The starting design is a 63-residue minibinder with two helices and a trailing loop. Its second helix rests against the target, a YkgJ family cysteine cluster protein from a Candidatus Bathyarchaeota archaeon, while the loop reaches a hydrophobic patch edged with acidic residues.

Target sequence: MRCSNCGKCCENTEMELSSEDVERLMAVGYSTKEFVIVRGGVPRLRNVDGWCYFYSRADKKCRVYEKRPLGCRVYPVVYVEGEGFAIDELCPMGYTVSEKELKRKMQTLKKLLEKIDKEREMRLSEKQE

Starting design: NSDSEYREFRELLKQFRKDFKEMIKENGGDLSKKEKWEIKREMYEEMRKLFPDFRDKLRFRPQ

Folding the sequences together gives this model.
């Protein structure tokens, strides 16, 4: 898929993060206070003024593109509750996703969501204590 | 109430899918893959403006 660097996926995004995603970005040097907001037991990307913390509007680029969360890496392939996997219509370049790329990203996204769900269940169980 | 709004959202999604298919069937014979995608995006953007609170359902949801 060709990315046009439009930034639409980074506007008001609350991309869900696995523990591996969080650890990778911390290893780059960021504090979770800067880039994480937790909602419903799931860590998500924090927004500043309606944009992902990592998105530079001045440069029209993600500041951590090479280390970005796995969900951002498989984007525009997303999971829609009640409908399943889809290509996000917010992405103007979504038509460039081949069937081979779609299948690969669906498999990656499925594994990611299973990991996030498991981590969420563990956090919610600890909270009841 | 949010259950009522969610039902409206679901009905509009179903109508969006139907309207897009019908439009492409009637007018899509000469349209490129990119042109079909842009039409779908425009229809989706209009639908999304009606239900901003449900945008998260079109992203990463745990099973």
């Amino acid at each position: 898929m060709r990315c046009s660097n439009c930034g639409k996926c980074c506007e008001n995004t609350e991309m869900e993060l696995s523990s591996e995603d969080v650890e990778r970005l911390m290893a780059v040097g960021y504090s979770t206070k800067e880039f994480v907001i937790v909602r419903g037991g799931v860590p998500r990307l924090r927004n500043v003024d309606g944009w992902c913390y990592f998105y530079s509007r001045a440069d029209k680029k993600c500041r951590v593109y090479e280390k970005r969360p796995l969900g951002c890496r498989v984007y525009p392939v997303v999971y829609v509750e009640g409908e399943g996997f889809a290509i996000d219509e917010l992405c103007p370049m979504g038509y460039t996703v081949s069937e081979k790329e779609l299948k690969r990203k669906m498999q990656t996204l499925k594994k990611l969501l299973e990991k996030i769900d498991k981590e969420r269940e563990m956090r919610l169980s600890e909270k009841q204590e | 109430n949010s259950d009522s709004e969610y039902r409206e959202f679901r009905e509009l999604l179903k109508q969006f899918r139907k309207d897009f298919k019908e439009m492409i069937k009637e007018n899509g014979g000469d349209l490129s893959k990119k042109e079909k995608w842009e039409i779908k995006r425009e229809m989706y953007e209009e639908m999304r403006k009606l239900f901003p609170d449900f945008r998260d359902k079109l992203r990463f949801r745990p099973q």

On helix 2, binder Trp37 and Arg41 sit against the target stretch from Ile87 to Tyr95 and hydrogen bond to its backbone. In the loop, binder Phe60 meets target Met15, Leu109 and Leu113. Every structure and binding outcome here is a computer prediction, not a measurement.

## Variant 1: L12A, Y44H, L58V

Computationally, the binder carrying L12A, Y44H and L58V binds comparably to the starting design. Binder Val58 settles against target Val78 and Val80, which leucine only grazed. His44 keeps tyrosine's contact with target Glu89, but binder Lys40 loses its salt bridge there. Position 12 stays off the interface. The starting design stands.

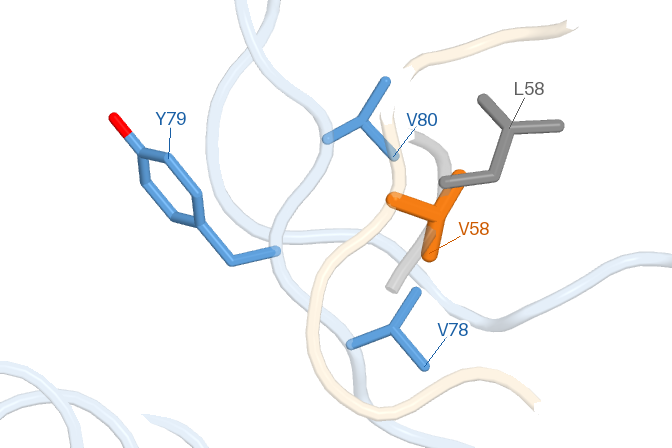
L58V beside target Val78, Tyr79 and Val80, with the old side chain gray, the new one orange and target residues blue. Throughout, dashed lines are the polar contacts of just the one model drawn; the text goes by what most predictions agree on, which may be fewer bonds.

## Variant 2: R41A, R59L

From what the model says, R41A with R59L likely diminishes binding. The variant cannot be placed reliably, so its contacts are unknown. Alanine cannot replace binder Arg41's hydrogen bonds to the backbone of target Glu89 and Leu90, a plausible cost, though losing the loosely placed binder Arg59 may also matter.

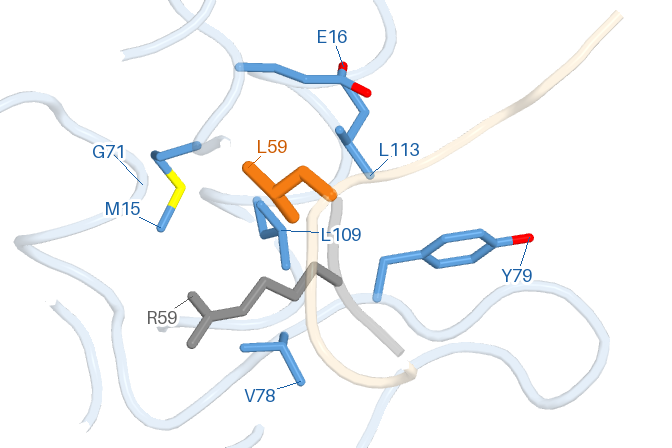
R59L with target Glu16, Tyr79 and Leu113.

## Variant 3: R10N, L13I, P62D

Combining R10N, L13I and P62D probably makes no difference to predicted binding. Binder Pro62 lay against target Glu16 and Asp117. Aspartate instead makes a backbone hydrogen bond with target Glu81, a gain perhaps offset by their like charges. The helix 1 replacements only brush the target.

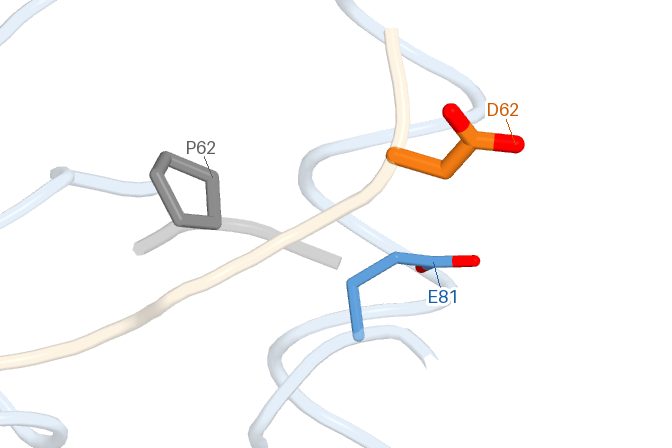
P62D near target Glu81, with the old binder overlaid on the new pose.

## Variant 4: R10M, E45I, K57F

With R10M, E45I and K57F installed, the design is predicted to be a superior binder. Where binder Arg10 skimmed target Gly82, methionine's flexible, nonpolar chain lies across target Val80, Gly82 and Glu83. Ile45 just reaches target Leu90, and Phe57 has no steady partner. The pose shifts, and binder Tyr6 hydrogen bonds to the backbone of target Glu81, so closer engagement of helix 1 may explain the gain. All three substitutions carry forward.

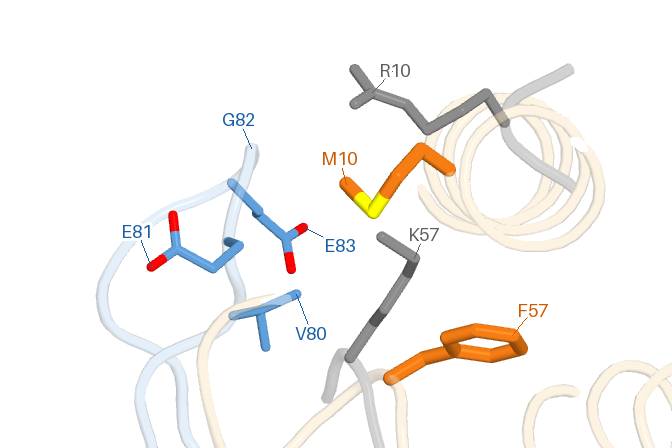
R10M and K57F with target Val80 through Glu83.

## Variant 5: K34I, F60D

The K34I and F60D substitutions compromise predicted affinity. Binder Ile34 still leans on target Tyr95. Binder Phe60 is only loosely engaged in the best design so far, but aspartate brings a negative charge close to target Glu16 and Glu81, making repulsion a likely cause.

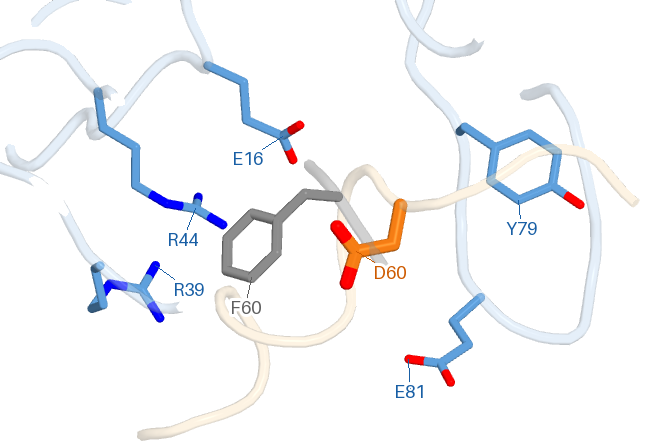
F60D with target Glu16, Tyr79 and Glu81.

## Variant 6: W37N, Y44R, L58I

Computationally, the binder carrying W37N, Y44R and L58I binds far less favorably than the best design so far. No dependable pose emerges. Asparagine is probably too small to cover target Ile87, Gly94 and Tyr95 as binder Trp37 did, although the other two substitutions may share the blame.

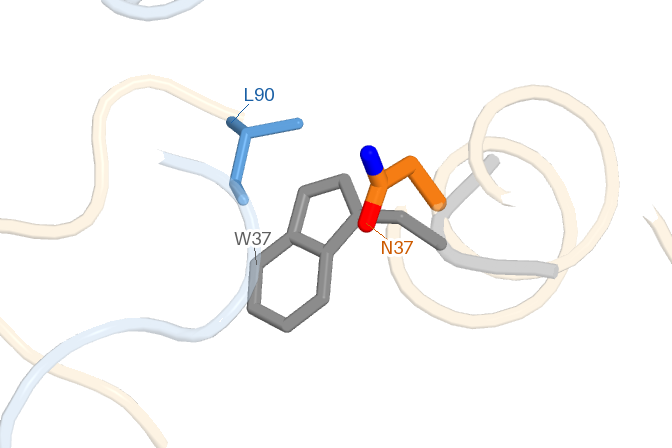
W37N with target Leu90, the old binder overlaid on the new pose.

## Variant 7: R17E, R48K, F57S

The model suggests that R17E, R48K and F57S together greatly diminish binding. Binder Arg17 formed salt bridges with target Glu83 and Glu89, whereas glutamate puts a like charge beside the latter. Neither position 48 nor 57 had a firm contact to lose, so the charge reversal is the clearest suspect.

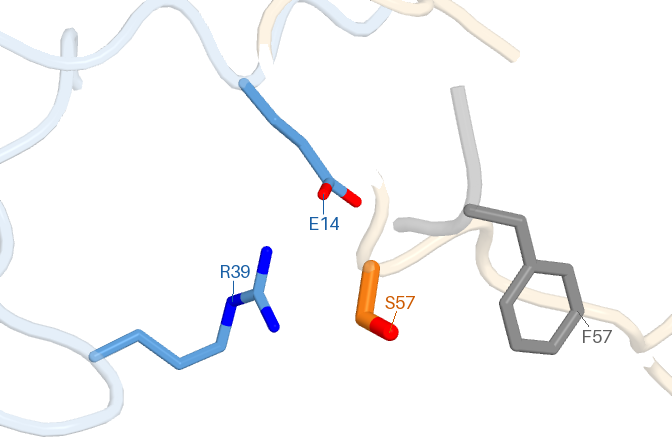
F57S with target Glu14 and Arg39.

## Variant 8: F16I, R17K

Pairing F16I with R17K probably impairs modelled binding. Binder Phe16 rested on target Glu89, a contact the smaller isoleucine gives up. Lys17 keeps the salt bridge to target Glu83 but drops the one to Glu89, suggesting that arginine's broad charged head is better at spanning both.

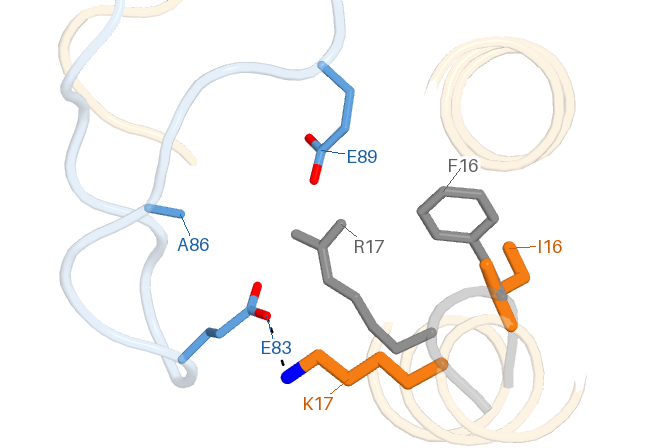
R17K and F16I with target Glu83, Ala86 and Glu89.

## Variant 9: F60E, R61N, P62Y

With F60E, R61N and P62Y in place, the design is expected to be an inferior binder. Asn61 stays against target Glu81 but loses arginine's salt bridge to target Asp117, and Glu60 hardly reaches target Arg39. Tyr62 gains contact with target Glu16 and Asp117, perhaps too little to offset a more negative loop on an acidic surface.

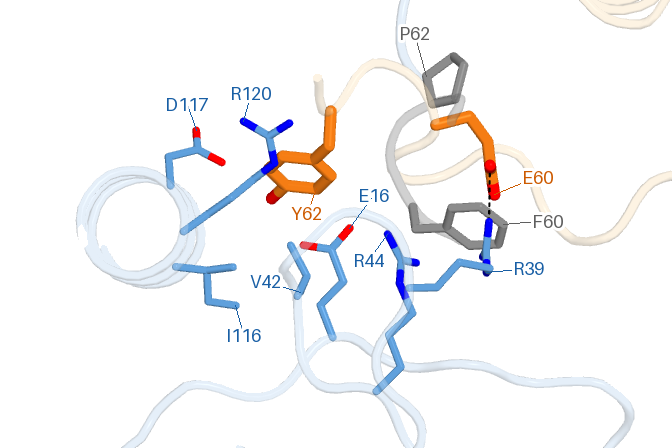
P62Y and F60E with target Glu16, Arg39 and Asp117, the old binder overlaid on the new pose.

## Variant 10: D3K, L58V

The D3K and L58V substitutions boost predicted affinity. Compact Val58 again fits against target Val78 and Val80, while Lys3 brings a positive charge loosely toward target Glu81. As the pose shifts, binder Phe57 pairs its backbone with that same glutamate, and binder Phe60 returns to target Met15. L58V brought no net gain in variant 1, so any benefit seems to depend on its company. Both substitutions carry forward.

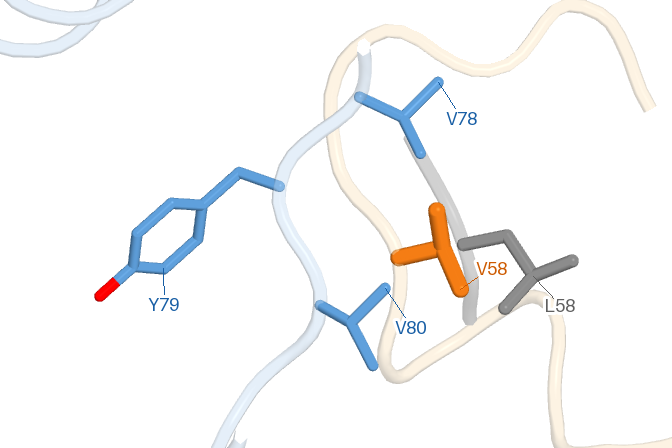
L58V with target Val78, Tyr79 and Val80.

## Variant 11: K34E, R55Y, F60I

In the computation, the binder carrying K34E, R55Y and F60I fares far worse than the best design so far. Glu34 loses lysine's contact with target Tyr95, and Tyr55 cannot keep arginine's salt bridge to target Glu14. Ile60 still occupies the hydrophobic patch but misses target Ile116. Binder Arg17 also loses its salt bridges, so the damage may be spread widely.

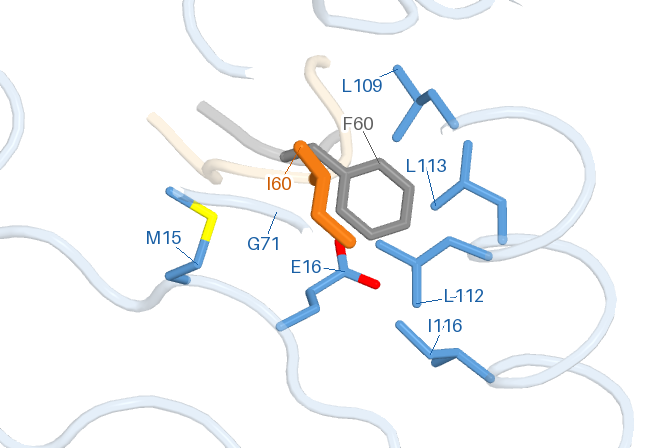
F60I with target Met15, Leu109, Leu112, Leu113 and Ile116.

## Variant 12: R41F, F57Y

According to the model, R41F with F57Y likely weakens binding sharply. Phe41 still touches target Leu90 and Pro92, but its ring cannot donate arginine's hydrogen bond to the target backbone. Tyr57 loses the backbone pairing with target Glu81. Either missing bond could contribute.

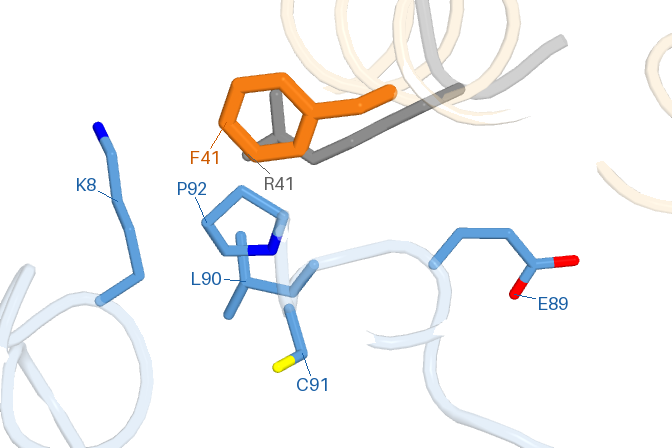
R41F with target Lys8, Leu90 and Pro92.

## Variant 13: K34F, R41Y, R61K

Together, K34F, R41Y and R61K probably impair predicted binding severely. The old residues engaged target Tyr95, Leu90 and Glu14, respectively, but the new pose is too uncertain to read. The result fits a preference for arginine at binder position 41 without isolating it.

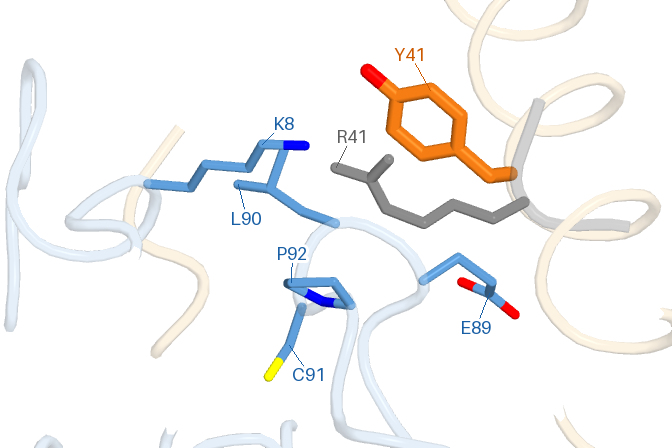
R41Y with target Lys8 and Glu89 through Pro92.

## Variant 14: K34M, Y44K, R59I

With K34M, Y44K and R59I installed, the design is predicted to be a far poorer binder. In the best design so far, Arg59 bridges target Glu16 and Asp117 and pairs its backbone with target Tyr79, while Tyr44 covers target Glu89 and Leu90. Neither replacement holds a steady contact. Perhaps for lack of those anchors, the binder docks differently, with Met34 on target Phe85, Met106 and Lys110.

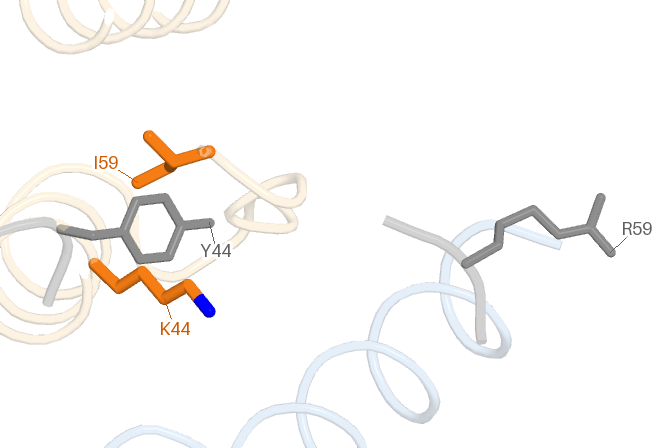
R59I and Y44K, the old binder overlaid on the new pose, with no target residue near enough to draw.

## Variant 15: R48K, F54Y, R59K

The R48K, F54Y and R59K substitutions heavily compromise computed affinity. Binder positions 48 and 54 had little contact to begin with, which points toward position 59. Lysine keeps the charge there, yet loses the salt bridges to target Glu16 and Asp117 and the backbone bond to target Tyr79. Arginine's reach and shape appear to matter.

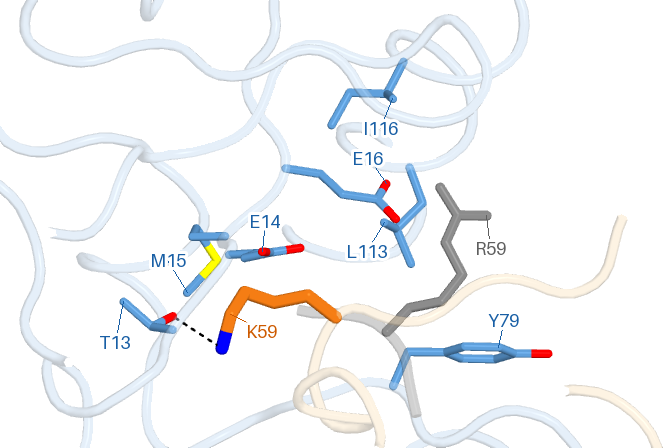
R59K with target Glu16, Tyr79 and Leu113.

## Variant 16: Y6F, M23Y, R55K

Computationally, the binder carrying Y6F, M23Y and R55K binds about as well as the best design so far, which stays in place. Phe6 lacks tyrosine's hydrogen bond to target Glu81, Lys55 drops the salt bridge to target Glu14, and position 23 remains uninvolved. New helix 1 contacts with target Val80, Gly82 and Glu83 may compensate.

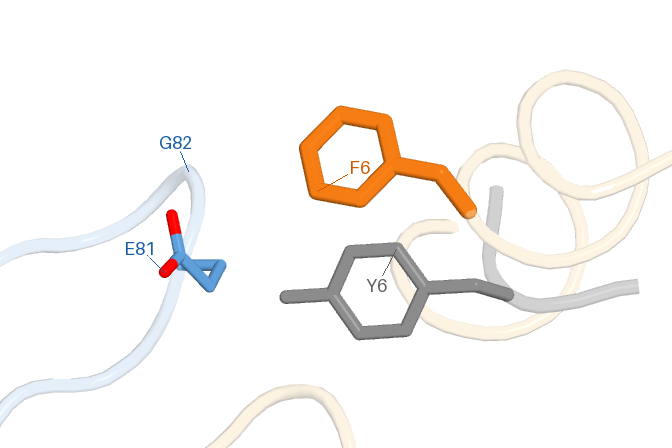
Y6F with target Glu81 and Gly82, the old binder overlaid on the new pose.

## Variant 17: Y44E, F57N, F60M

From what the model says, Y44E, F57N and F60M likely diminish binding a great deal. Asn57 keeps the backbone bond to target Glu81 without phenylalanine's packing, and Met60 covers the hydrophobic patch except for target Ile116. Glu44 sets a negative charge against target Glu89, plausibly adding repulsion to those losses.

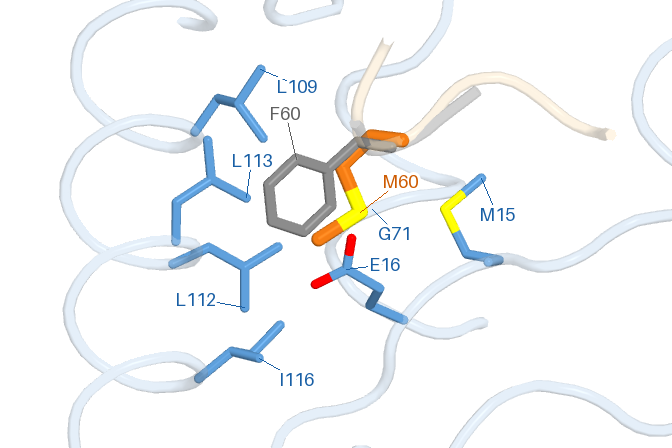
F60M with target Met15, Leu109, Leu112, Leu113 and Ile116.

## Variant 18: F20Y, M23W, R61Q

Combining F20Y, M23W and R61Q probably improves modelled binding. Binder Arg61 paired with target Glu14 but sat near the like charge of target Arg39. Neutral glutamine instead hydrogen bonds to target Asp88 and rests on target Leu90, which may be the better trade. Tyr20 and Trp23 have no steady target contact, though an indirect effect is possible, since helix 1 gains packing. All three carry forward.

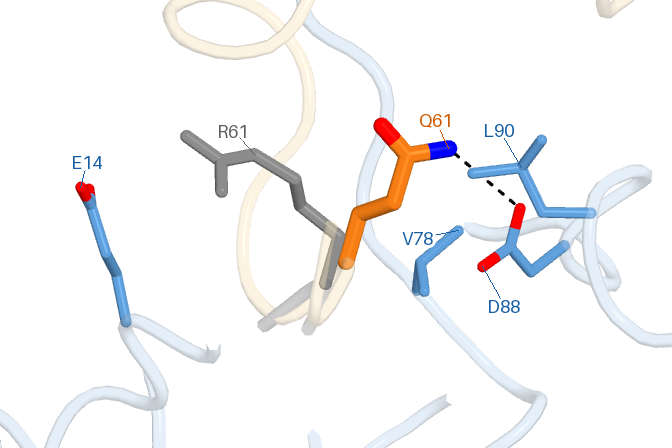
R61Q with target Glu14, Asp88 and Leu90.

## Variant 19: Y6F, P52K, R55K

With Y6F, P52K and R55K in place, the design is expected to be a much weaker binder. Lys55 loses arginine's bonds to target Asn12 and Glu14, and Phe6 slips off target Gly82. Both substitutions were tolerated in variant 16, but here helix 1 loses packing overall. Removing binder Pro52 might also loosen the loop, though it has no steady target contact.

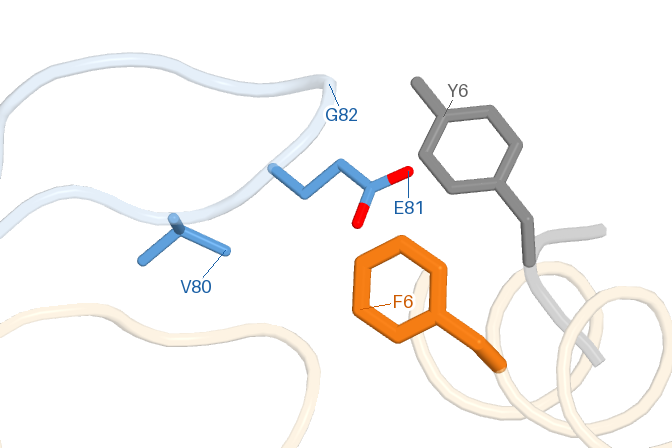
Y6F with target Val80, Glu81 and Gly82.

## The final design

The best design overall is variant 18, predicted to bind far better than the start. It carries D3K, R10M, F20Y, M23W, E45I, K57F, L58V and R61Q.

Final sequence: NSKSEYREFMELLKQFRKDYKEWIKENGGDLSKKEKWEIKREMYIEMRKLFPDFRDFVRFQPQ

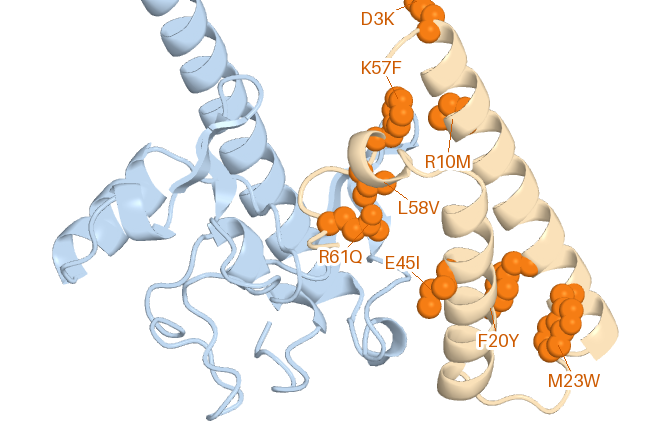
The final complex, with the target pale blue, the binder pale orange and side chains that differ from the start as orange spheres.

## What this target wants

Because substitutions came in groups, each position's role is an inference. On helix 2, the predictions favor a large aromatic at 37, arginine at 41 to bond with the target backbone, and a ring at 44 against target Glu89. They also favor arginines at binder positions 17 and 59, each spanning acidic target residues in a way lysine does not.

In the binder's loop, they favor phenylalanine at 57 alongside target Glu81, valine at 58 against target Val78 and Val80, phenylalanine at 60 on the hydrophobic patch, and glutamine at 61 near target Asp88. They argue against acidic side chains at binder positions 17, 44 and 60, and against giving up the arginines at 17, 41 and 59.